# Fitting a nanobody to a DUF4259 domain-containing protein

How does a binder cover nonpolar side chains while satisfying the charged and polar groups around them? This largely helical site on a DUF4259 domain-containing protein sets leucines and a tryptophan among acidic residues, and any polar group that loses its water needs another partner.

Target sequence: MSTRPGTNGCLRRTRAGASRRLLAPSKEHRCHRLWRLEMGATGAGPFENDDALDFLDELEDSQHDVRRKRVESALDRVVRARGYIEAPTMSQAVAAAVVVAACDDFESVVRERNVPRWVDEEPIDVDEGLEELASQALHRALQSDDNELWELWAEGDGGERFTAKLTHYLDALGD

Starting nanobody: DVQLQASGGGSVQAGGSLRLSCVASQNIVSTAVMGWYRQVPGSQRERVALIVNDFIEYAGSVEGRFTISRDNAKNSIYLQMNNLKPEDSAVYYCRAYYYRRYWGQGTQVTVSS

Structure prediction before any mutation:
Amino acid sequence: MSTRPGTNGCLRRTRAGASRRLLAPSKEHRCHRLWRLEMGATGAGPFENDDALDFLDELEDSQHDVRRKRVESALDRVVRARGYIEAPTMSQAVAAAVVVAACDDFESVVRERNVPRWVDEEPIDVDEGLEELASQALHRALQSDDNELWELWAEGDGGERFTAKLTHYLDALGD
Amino acid sequence: DVQLQASGGGSVQAGGSLRLSCVASQNIVSTAVMGWYRQVPGSQRERVALIVNDFIEYAGSVEGRFTISRDNAKNSIYLQMNNLKPEDSAVYYCRAYYYRRYWGQGTQVTVSS
């Protein structure tokens, strides 16, 4: 249920068990809430959206010796991007960066939902290069230019928690 | 290479105020993750305040007493510290993350009883 003023009119689709469609008055608030539901975002955490969960499933299904390369690829798509970055691409890069932080220090994610068990049991090796790449992806995710995920959070409720999460991991990766 | 110059520290009686300033050598303050950190000898450096885009966050121990602000035209951030307490005594550091991490030199803040 929406807790923001002026969020009336949007049909809600909850990823956790129900779907609602949408269309109605108050277009901006309706569209934002519908977008979050259709994207499968259940919260502002790095593993709390469908795009992140799809990426984590891909890692789970990968053999261990492939996981580092998949993580690097997701980060590179954001760090090396020269133009507009779509929300699914950014969401997966954020998830990848948090996987790096967790593999380096599992305590950084003890409060997160949906953390894959393999991250604790058989973490990938994290060197300074991978840490820096993950940090660069998180910094890019915080930039407003050419960043669909930022635009979507900036319009709605939860952007402050999203930003706080990213800065938490940015500190964890550098410290 | 970015340099950060922090200033404004000093000695003050409990209940007093100080204002810290940090100037970056390059035009990064509008896009960097900027923050103030402090360290008491023998302890880890702790984040006091952070600003990025329009988001501001404070450590619980200073919320309501400290205010971080940004002036993009002067490429600077500030920390207004009001109602200072002896436990606020520390070396204060400005930090920027702009594709990599940069630290300023510390400025000592000493609050006497």

All structures and binding effects described here are computed predictions, not experimental results. Every edit is in the binder, and residues numbered 132 or higher belong to the target. CDR1, CDR2 and CDR3 are the nanobody's variable loops.

## Trial 1: Thr31Ile and Asn53Phe

Q: In CDR1, the backbone of Thr31 hydrogen-bonds to the target's His139 and Gln143. In CDR2, Asn53 bonds to the Leu142 backbone and rests against Trp150. What happens with hydrophobic isoleucine and phenylalanine in their places?

A: The calculation strongly disfavors the pair and finds no reliable binding pose. Lost polar character may be responsible, but this trial cannot separate the edits.

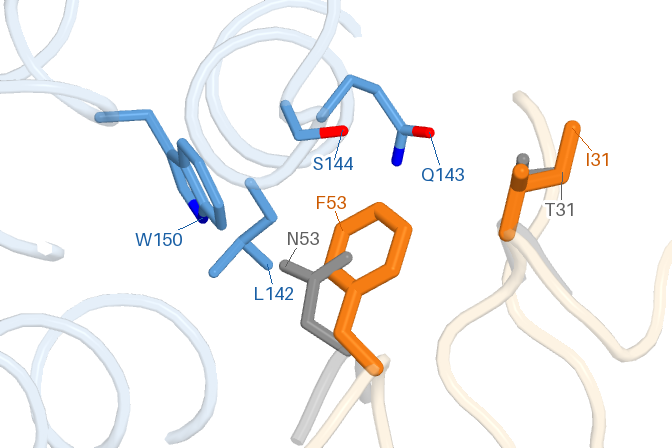
Thr31Ile and Asn53Phe are overlaid on the earlier pose, with old side chains gray, new ones orange, and target Leu142, Gln143, Ser144 and Trp150 blue. Each close-up shows one of several predicted models, with close polar atoms joined by dashes; a bond that most other predictions lack is treated as absent in the text.

## Trial 2: Tyr99Leu

Q: Tyr99 in CDR3 only grazes Glu132, Gln136 and His139. How does leucine compare?

A: The edit is predicted to be neutral and is not kept. Leucine still brushes Gln136 and His139, suggesting that the ring contributes little in this pose.

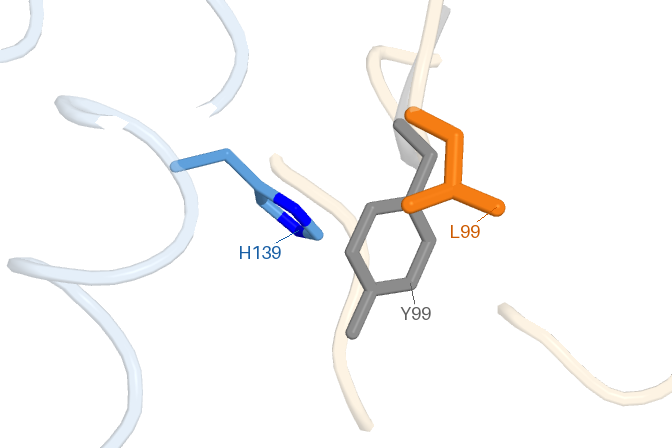
Tyr99Leu is shown beside target His139.

## Trial 3: Phe55Trp

Q: Phe55 in CDR2 lies against Glu160, Thr163 and Ala164. What does tryptophan's larger ring system do?

A: It brings a large predicted loss. The model cannot place the binder with confidence, perhaps because the extra bulk fits poorly against this helix.

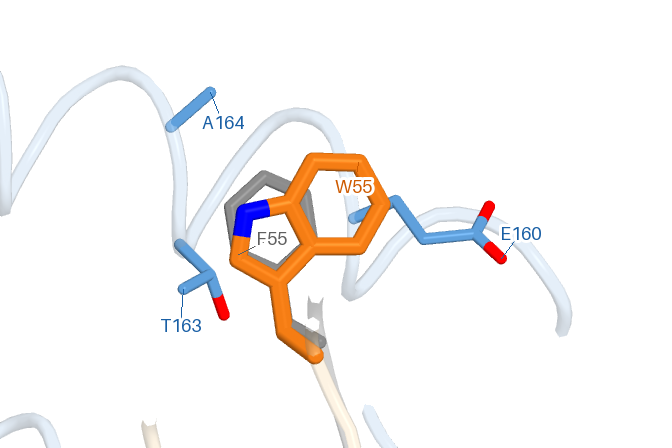
Phe55Trp is shown with target Glu160, Thr163 and Ala164.

## Trial 4: Thr31Ile

Q: Thr31 bonds to His139 and Gln143 through its backbone. What if isoleucine replaces it, with nothing else changed?

A: The variant scores far below the starting design and has no dependable pose. This edit alone could therefore account for the loss in trial 1. A wholly nonpolar side chain may suit these polar surroundings badly.

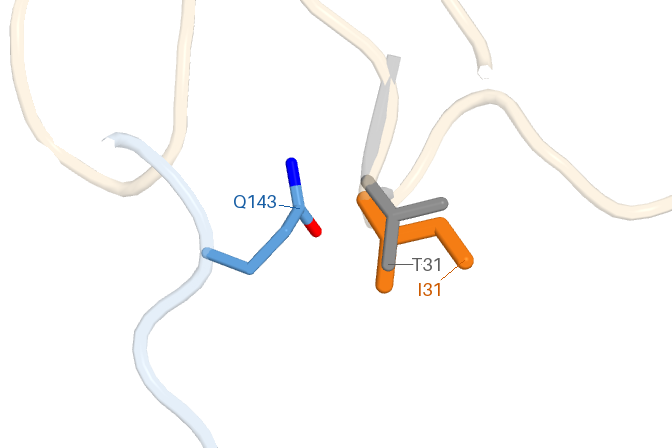
Thr31Ile appears beside target Gln143.

## Trial 5: Tyr98Ser

Q: Tyr98 in CDR3 makes only glancing contact with His139. What follows from shrinking it to serine?

A: The prediction hardly moves, and tyrosine stays. The Ser98 backbone hydrogen-bonds to His139, so an added bond need not mean a net gain.

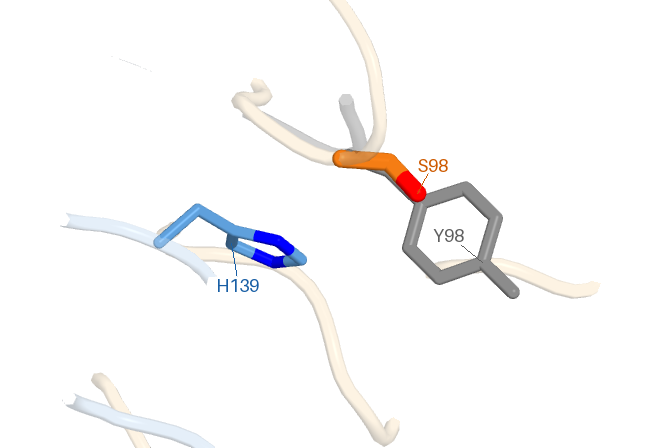
Tyr98Ser appears with target His139.

## Trial 6: Arg95Ala

Q: Arg95 in CDR3 forms a salt bridge with Asp171. How does small, uncharged alanine fare?

A: It comes out about level in the prediction and is not adopted. Ala95 has no steady contact, but the binder's Arg101 leaves Gly174 and pairs with Asp171, which may compensate.

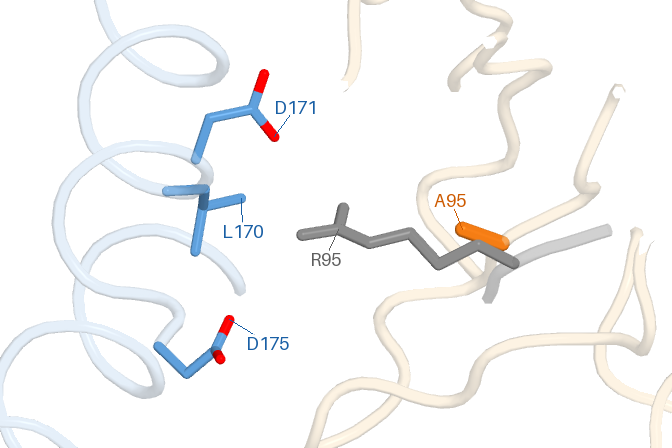
Arg95Ala is drawn with target Leu170, Asp171 and Asp175.

## Trial 7: Thr31Ser and Tyr97His

Q: Thr31 makes its backbone bonds to His139 and Gln143, while Tyr97 in CDR3 presses against Ser135, His139 and Leu170. What do the smaller serine and histidine do?

A: Together they are predicted to be strongly deleterious, and no trustworthy pose emerges. Histidine may cover the tyrosine's patch poorly, although either edit could be responsible.

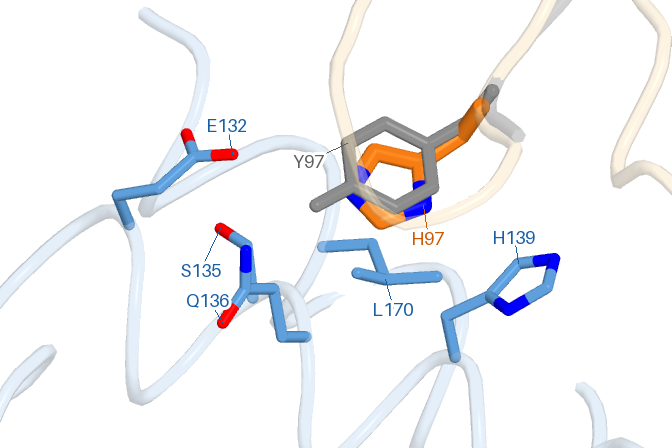
Tyr97His is shown among target Glu132, Ser135, Gln136, His139 and Leu170.

## Trial 8: Thr31Gln

Q: Glutamine is polar like threonine, but longer. How does it serve at position 31, where the backbone bonds to His139 and Gln143?

A: It is favored by the calculation, and this variant becomes the best design so far. The same backbone bonds persist, so the contacts do not explain the gain.

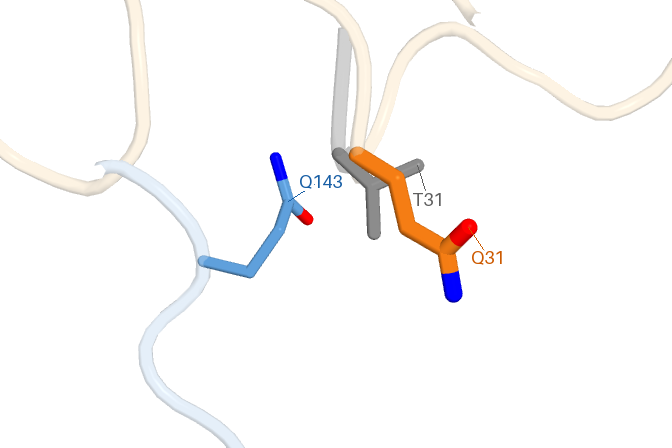
Thr31Gln is drawn beside target Gln143.

## Trial 9: Glu57Ile

Q: Glu57 in CDR2 just reaches Ala164 and Thr167. What happens when isoleucine replaces the acid?

A: The variant comes out behind in the prediction and is dropped. Ile57 settles against Ala164, and Phe55 gains Trp150 and Gly159. However, Gln31 loses its backbone bonds and Val33 leaves Leu170, suggesting that closer CDR2 packing comes at CDR1's expense.

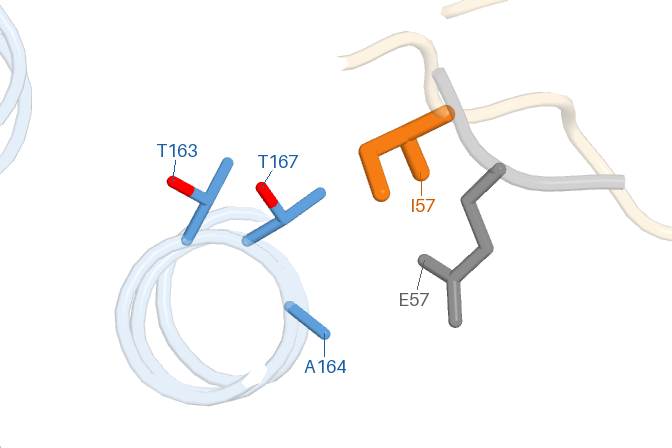
Glu57Ile appears with target Thr163, Ala164 and Thr167.

## Trial 10: Val33Thr and Phe55Lys

Q: Val33 in CDR1 touches Leu170, and Phe55 covers Glu160, Thr163 and Ala164. What if they become polar threonine and charged lysine?

A: The pair is predicted to be neutral and is not kept. The binder shifts, leaving Thr33 grazing His139 and Lys55 against Glu160 and Thr163, without a salt bridge. Framework Tyr37 moves its hydrogen bond from Asp171 to Asp175, Val52 closes onto Leu142 and Thr163, and Gln31 loses its backbone bonds. These changes may roughly cancel.

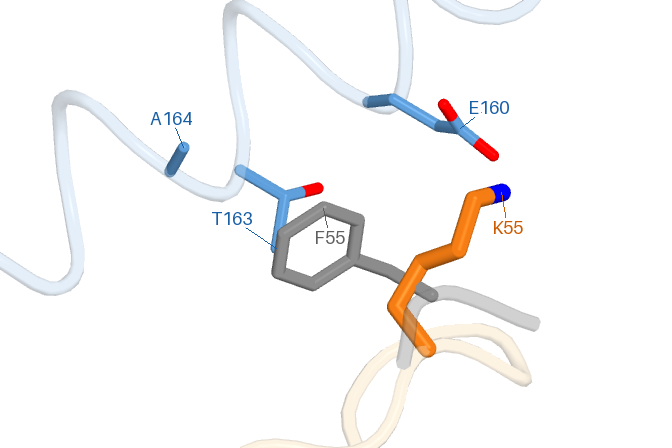
Phe55Lys is shown with target Glu160, Thr163 and Ala164.

## Trial 11: Val52Ser

Q: In the best design so far, Val52 in CDR2 lightly brushes Leu142, Thr163 and Thr167. How does serine compare?

A: The result is a large predicted loss, with no well-defined pose. Such light contacts do not explain it, though valine may support the loop's shape.

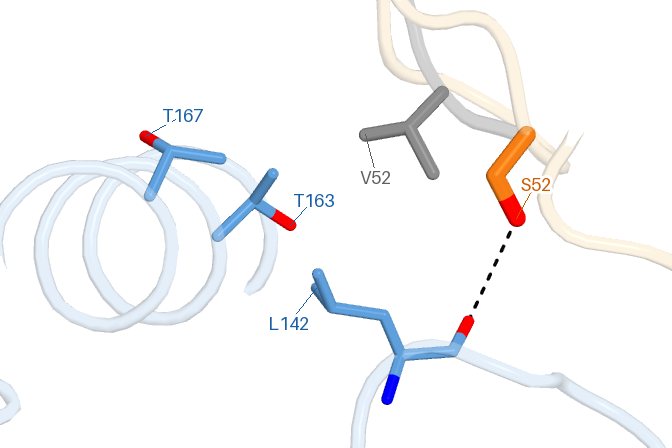
Val52Ser is drawn with target Leu142, Thr163 and Thr167.

## Trial 12: Val33Tyr and Arg101Ile

Q: Val33 touches Leu170, while Arg101 in CDR3 bonds to that leucine's backbone and rests on Gly174. What do tyrosine and isoleucine do in their places?

A: The pair is disfavored by the calculation and set aside. In a shifted pose, Tyr33 covers His139 and Leu170, while Ile101 scarcely reaches Glu132. Arg95 gains a bond to His139 and Tyr97 meets Arg140, but Gln31's backbone bonds and Tyr37's bond to Asp171 disappear. Glu57 also approaches Asp171, so repulsion between acids may contribute.

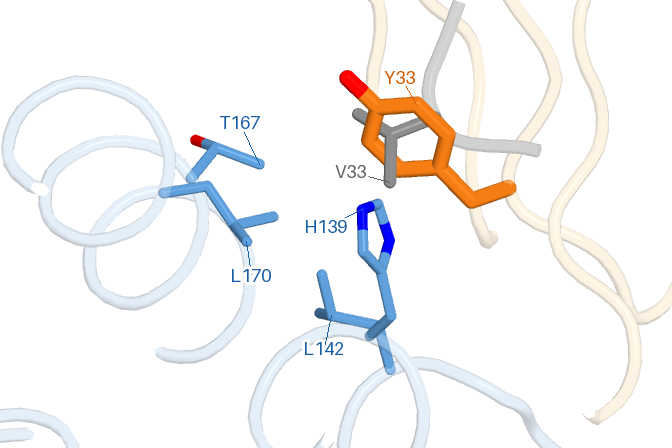
Val33Tyr appears among target His139, Leu142, Thr167 and Leu170.

## Trial 13: Tyr97Leu

Q: Tyr97 lies against Ser135, His139 and Leu170, and now hydrogen-bonds to Glu132 and the Gln136 backbone. What happens with leucine?

A: The variant scores far below the best design so far and cannot be placed reliably. Leucine lacks both the flat ring and the hydroxyl. With trial 7, this suggests that the position depends on tyrosine's combination of reach, packing and hydrogen bonding.

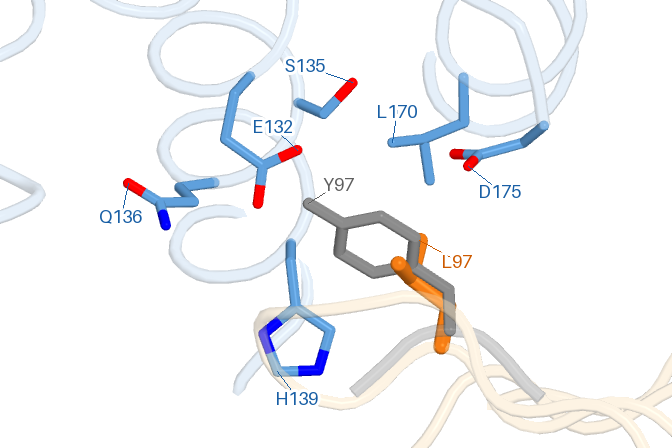
Tyr97Leu is shown with target Glu132, Ser135, Gln136, His139, Leu170 and Asp175.

## Trial 14: Phe55Asn

Q: Phe55 still sits against Glu160, Thr163 and Ala164. How does asparagine's small, neutral amide fare there?

A: It gives a large predicted gain and is carried forward with Gln31. Asn55 stays against Glu160 and Thr163 and hydrogen-bonds to the latter. The binder shifts, so Gln31 trades its backbone bonds for contact with Asp145, and Val33 moves from Leu170 to His139 and Leu142. A compact hydrogen-bonding group plausibly suits this polar stretch of helix better than a ring or a long lysine, though the new pose may contribute too.

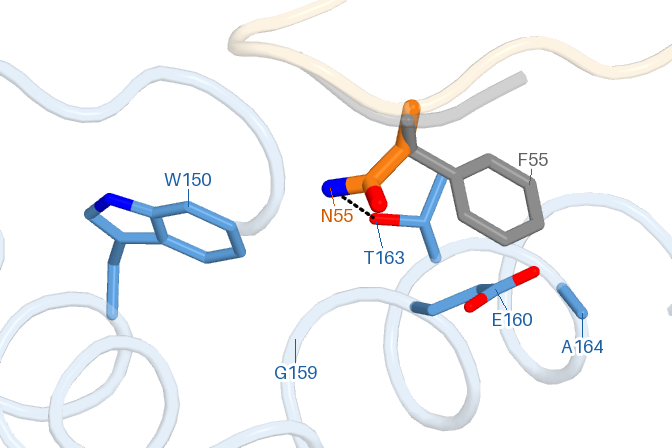
Phe55Asn is drawn with target Trp150, Gly159, Glu160, Thr163 and Ala164.

## Trial 15: Glu57Phe and Tyr99Gln

Q: Glu57 now rests on Ala164 and Thr167. Tyr99 lies against Arg140 and Gln143 and hydrogen-bonds to Gln143 and Asp146. What if they become phenylalanine and glutamine?

A: The pair falls far behind in the prediction, without a convincing pose. Tyr99 appears to have more to lose than in trial 2, but a hydrophobic residue at 57 is also disfavored in trial 9, so either edit could be the cause.

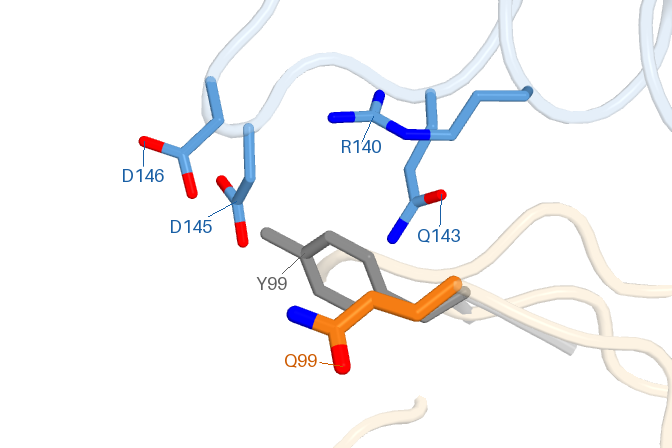
Tyr99Gln appears with target Arg140, Gln143, Asp145 and Asp146.

## Trial 16: Gln31Lys and Arg101His

Q: Gln31 touches Asp145, and Arg101 now forms a salt bridge with Glu132. What follows from lysine at 31 and histidine at 101?

A: The pair is predicted to be beneficial, and both edits are kept. Lys31 forms a salt bridge with Asp145, while His101 rests against His139 and the bridge to Glu132 is lost. Matching the acidic loop with a positive charge is a plausible reason, but neither edit is tested alone.

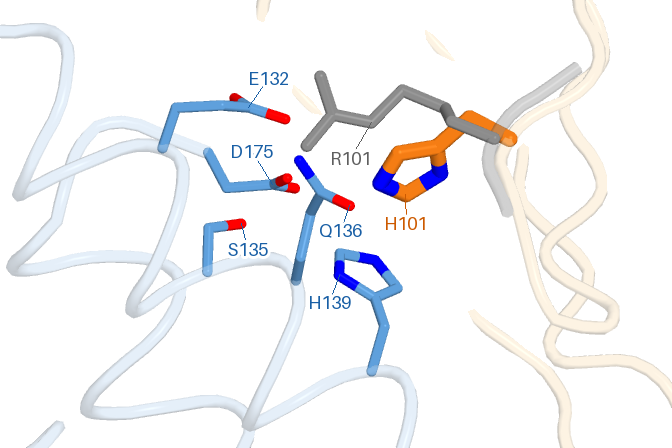
Arg101His is shown with target Glu132, Ser135, Gln136, His139 and Asp175.

## The resulting design

The best design overall carries Thr31Lys, Phe55Asn and Arg101His, and scores far above the start in the prediction, with a confidently modelled interface.

Final sequence: DVQLQASGGGSVQAGGSLRLSCVASQNIVSKAVMGWYRQVPGSQRERVALIVNDNIEYAGSVEGRFTISRDNAKNSIYLQMNNLKPEDSAVYYCRAYYYRHYWGQGTQVTVSS

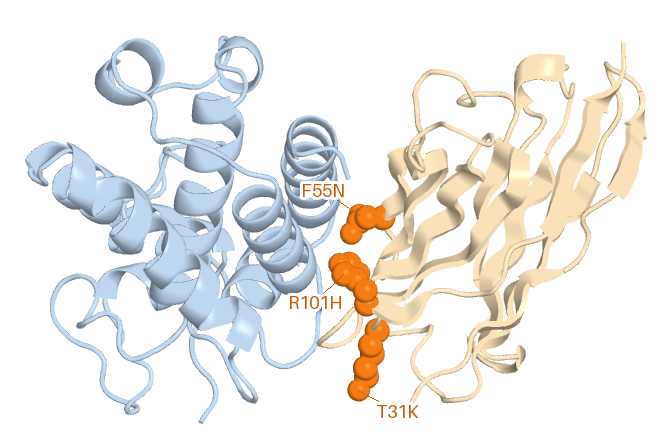
The whole complex shows the target in pale blue and the binder in pale orange, with side chains that differ from the start as orange spheres.

## What this target wants from a binder

The predictions favor a long polar side chain at binder position 31, with lysine facing target Asp145, and a small amide at 55 against Glu160 and Thr163. They also favor retaining Val52 and Tyr97.

In the final model, the binder's Tyr97, Tyr98 and Tyr99 cover the target from His139 to Asp146. Val33 and His101 meet His139, Asn53 touches Trp150, and Glu57 rests on Ala164 and Thr167. Framework Arg47 pairs with Asp171 and Asp175, and both Arg95 and Tyr37 also engage Asp175.

The calculations argue against isoleucine at 31 or 57, tryptophan at 55, serine at 52 and leucine at 97, and possibly against bringing an acid near Asp171. Overall, they favor keeping the CDR3 tyrosines against the target and surrounding them with well-matched polar and charged groups, rather than adding hydrophobic bulk.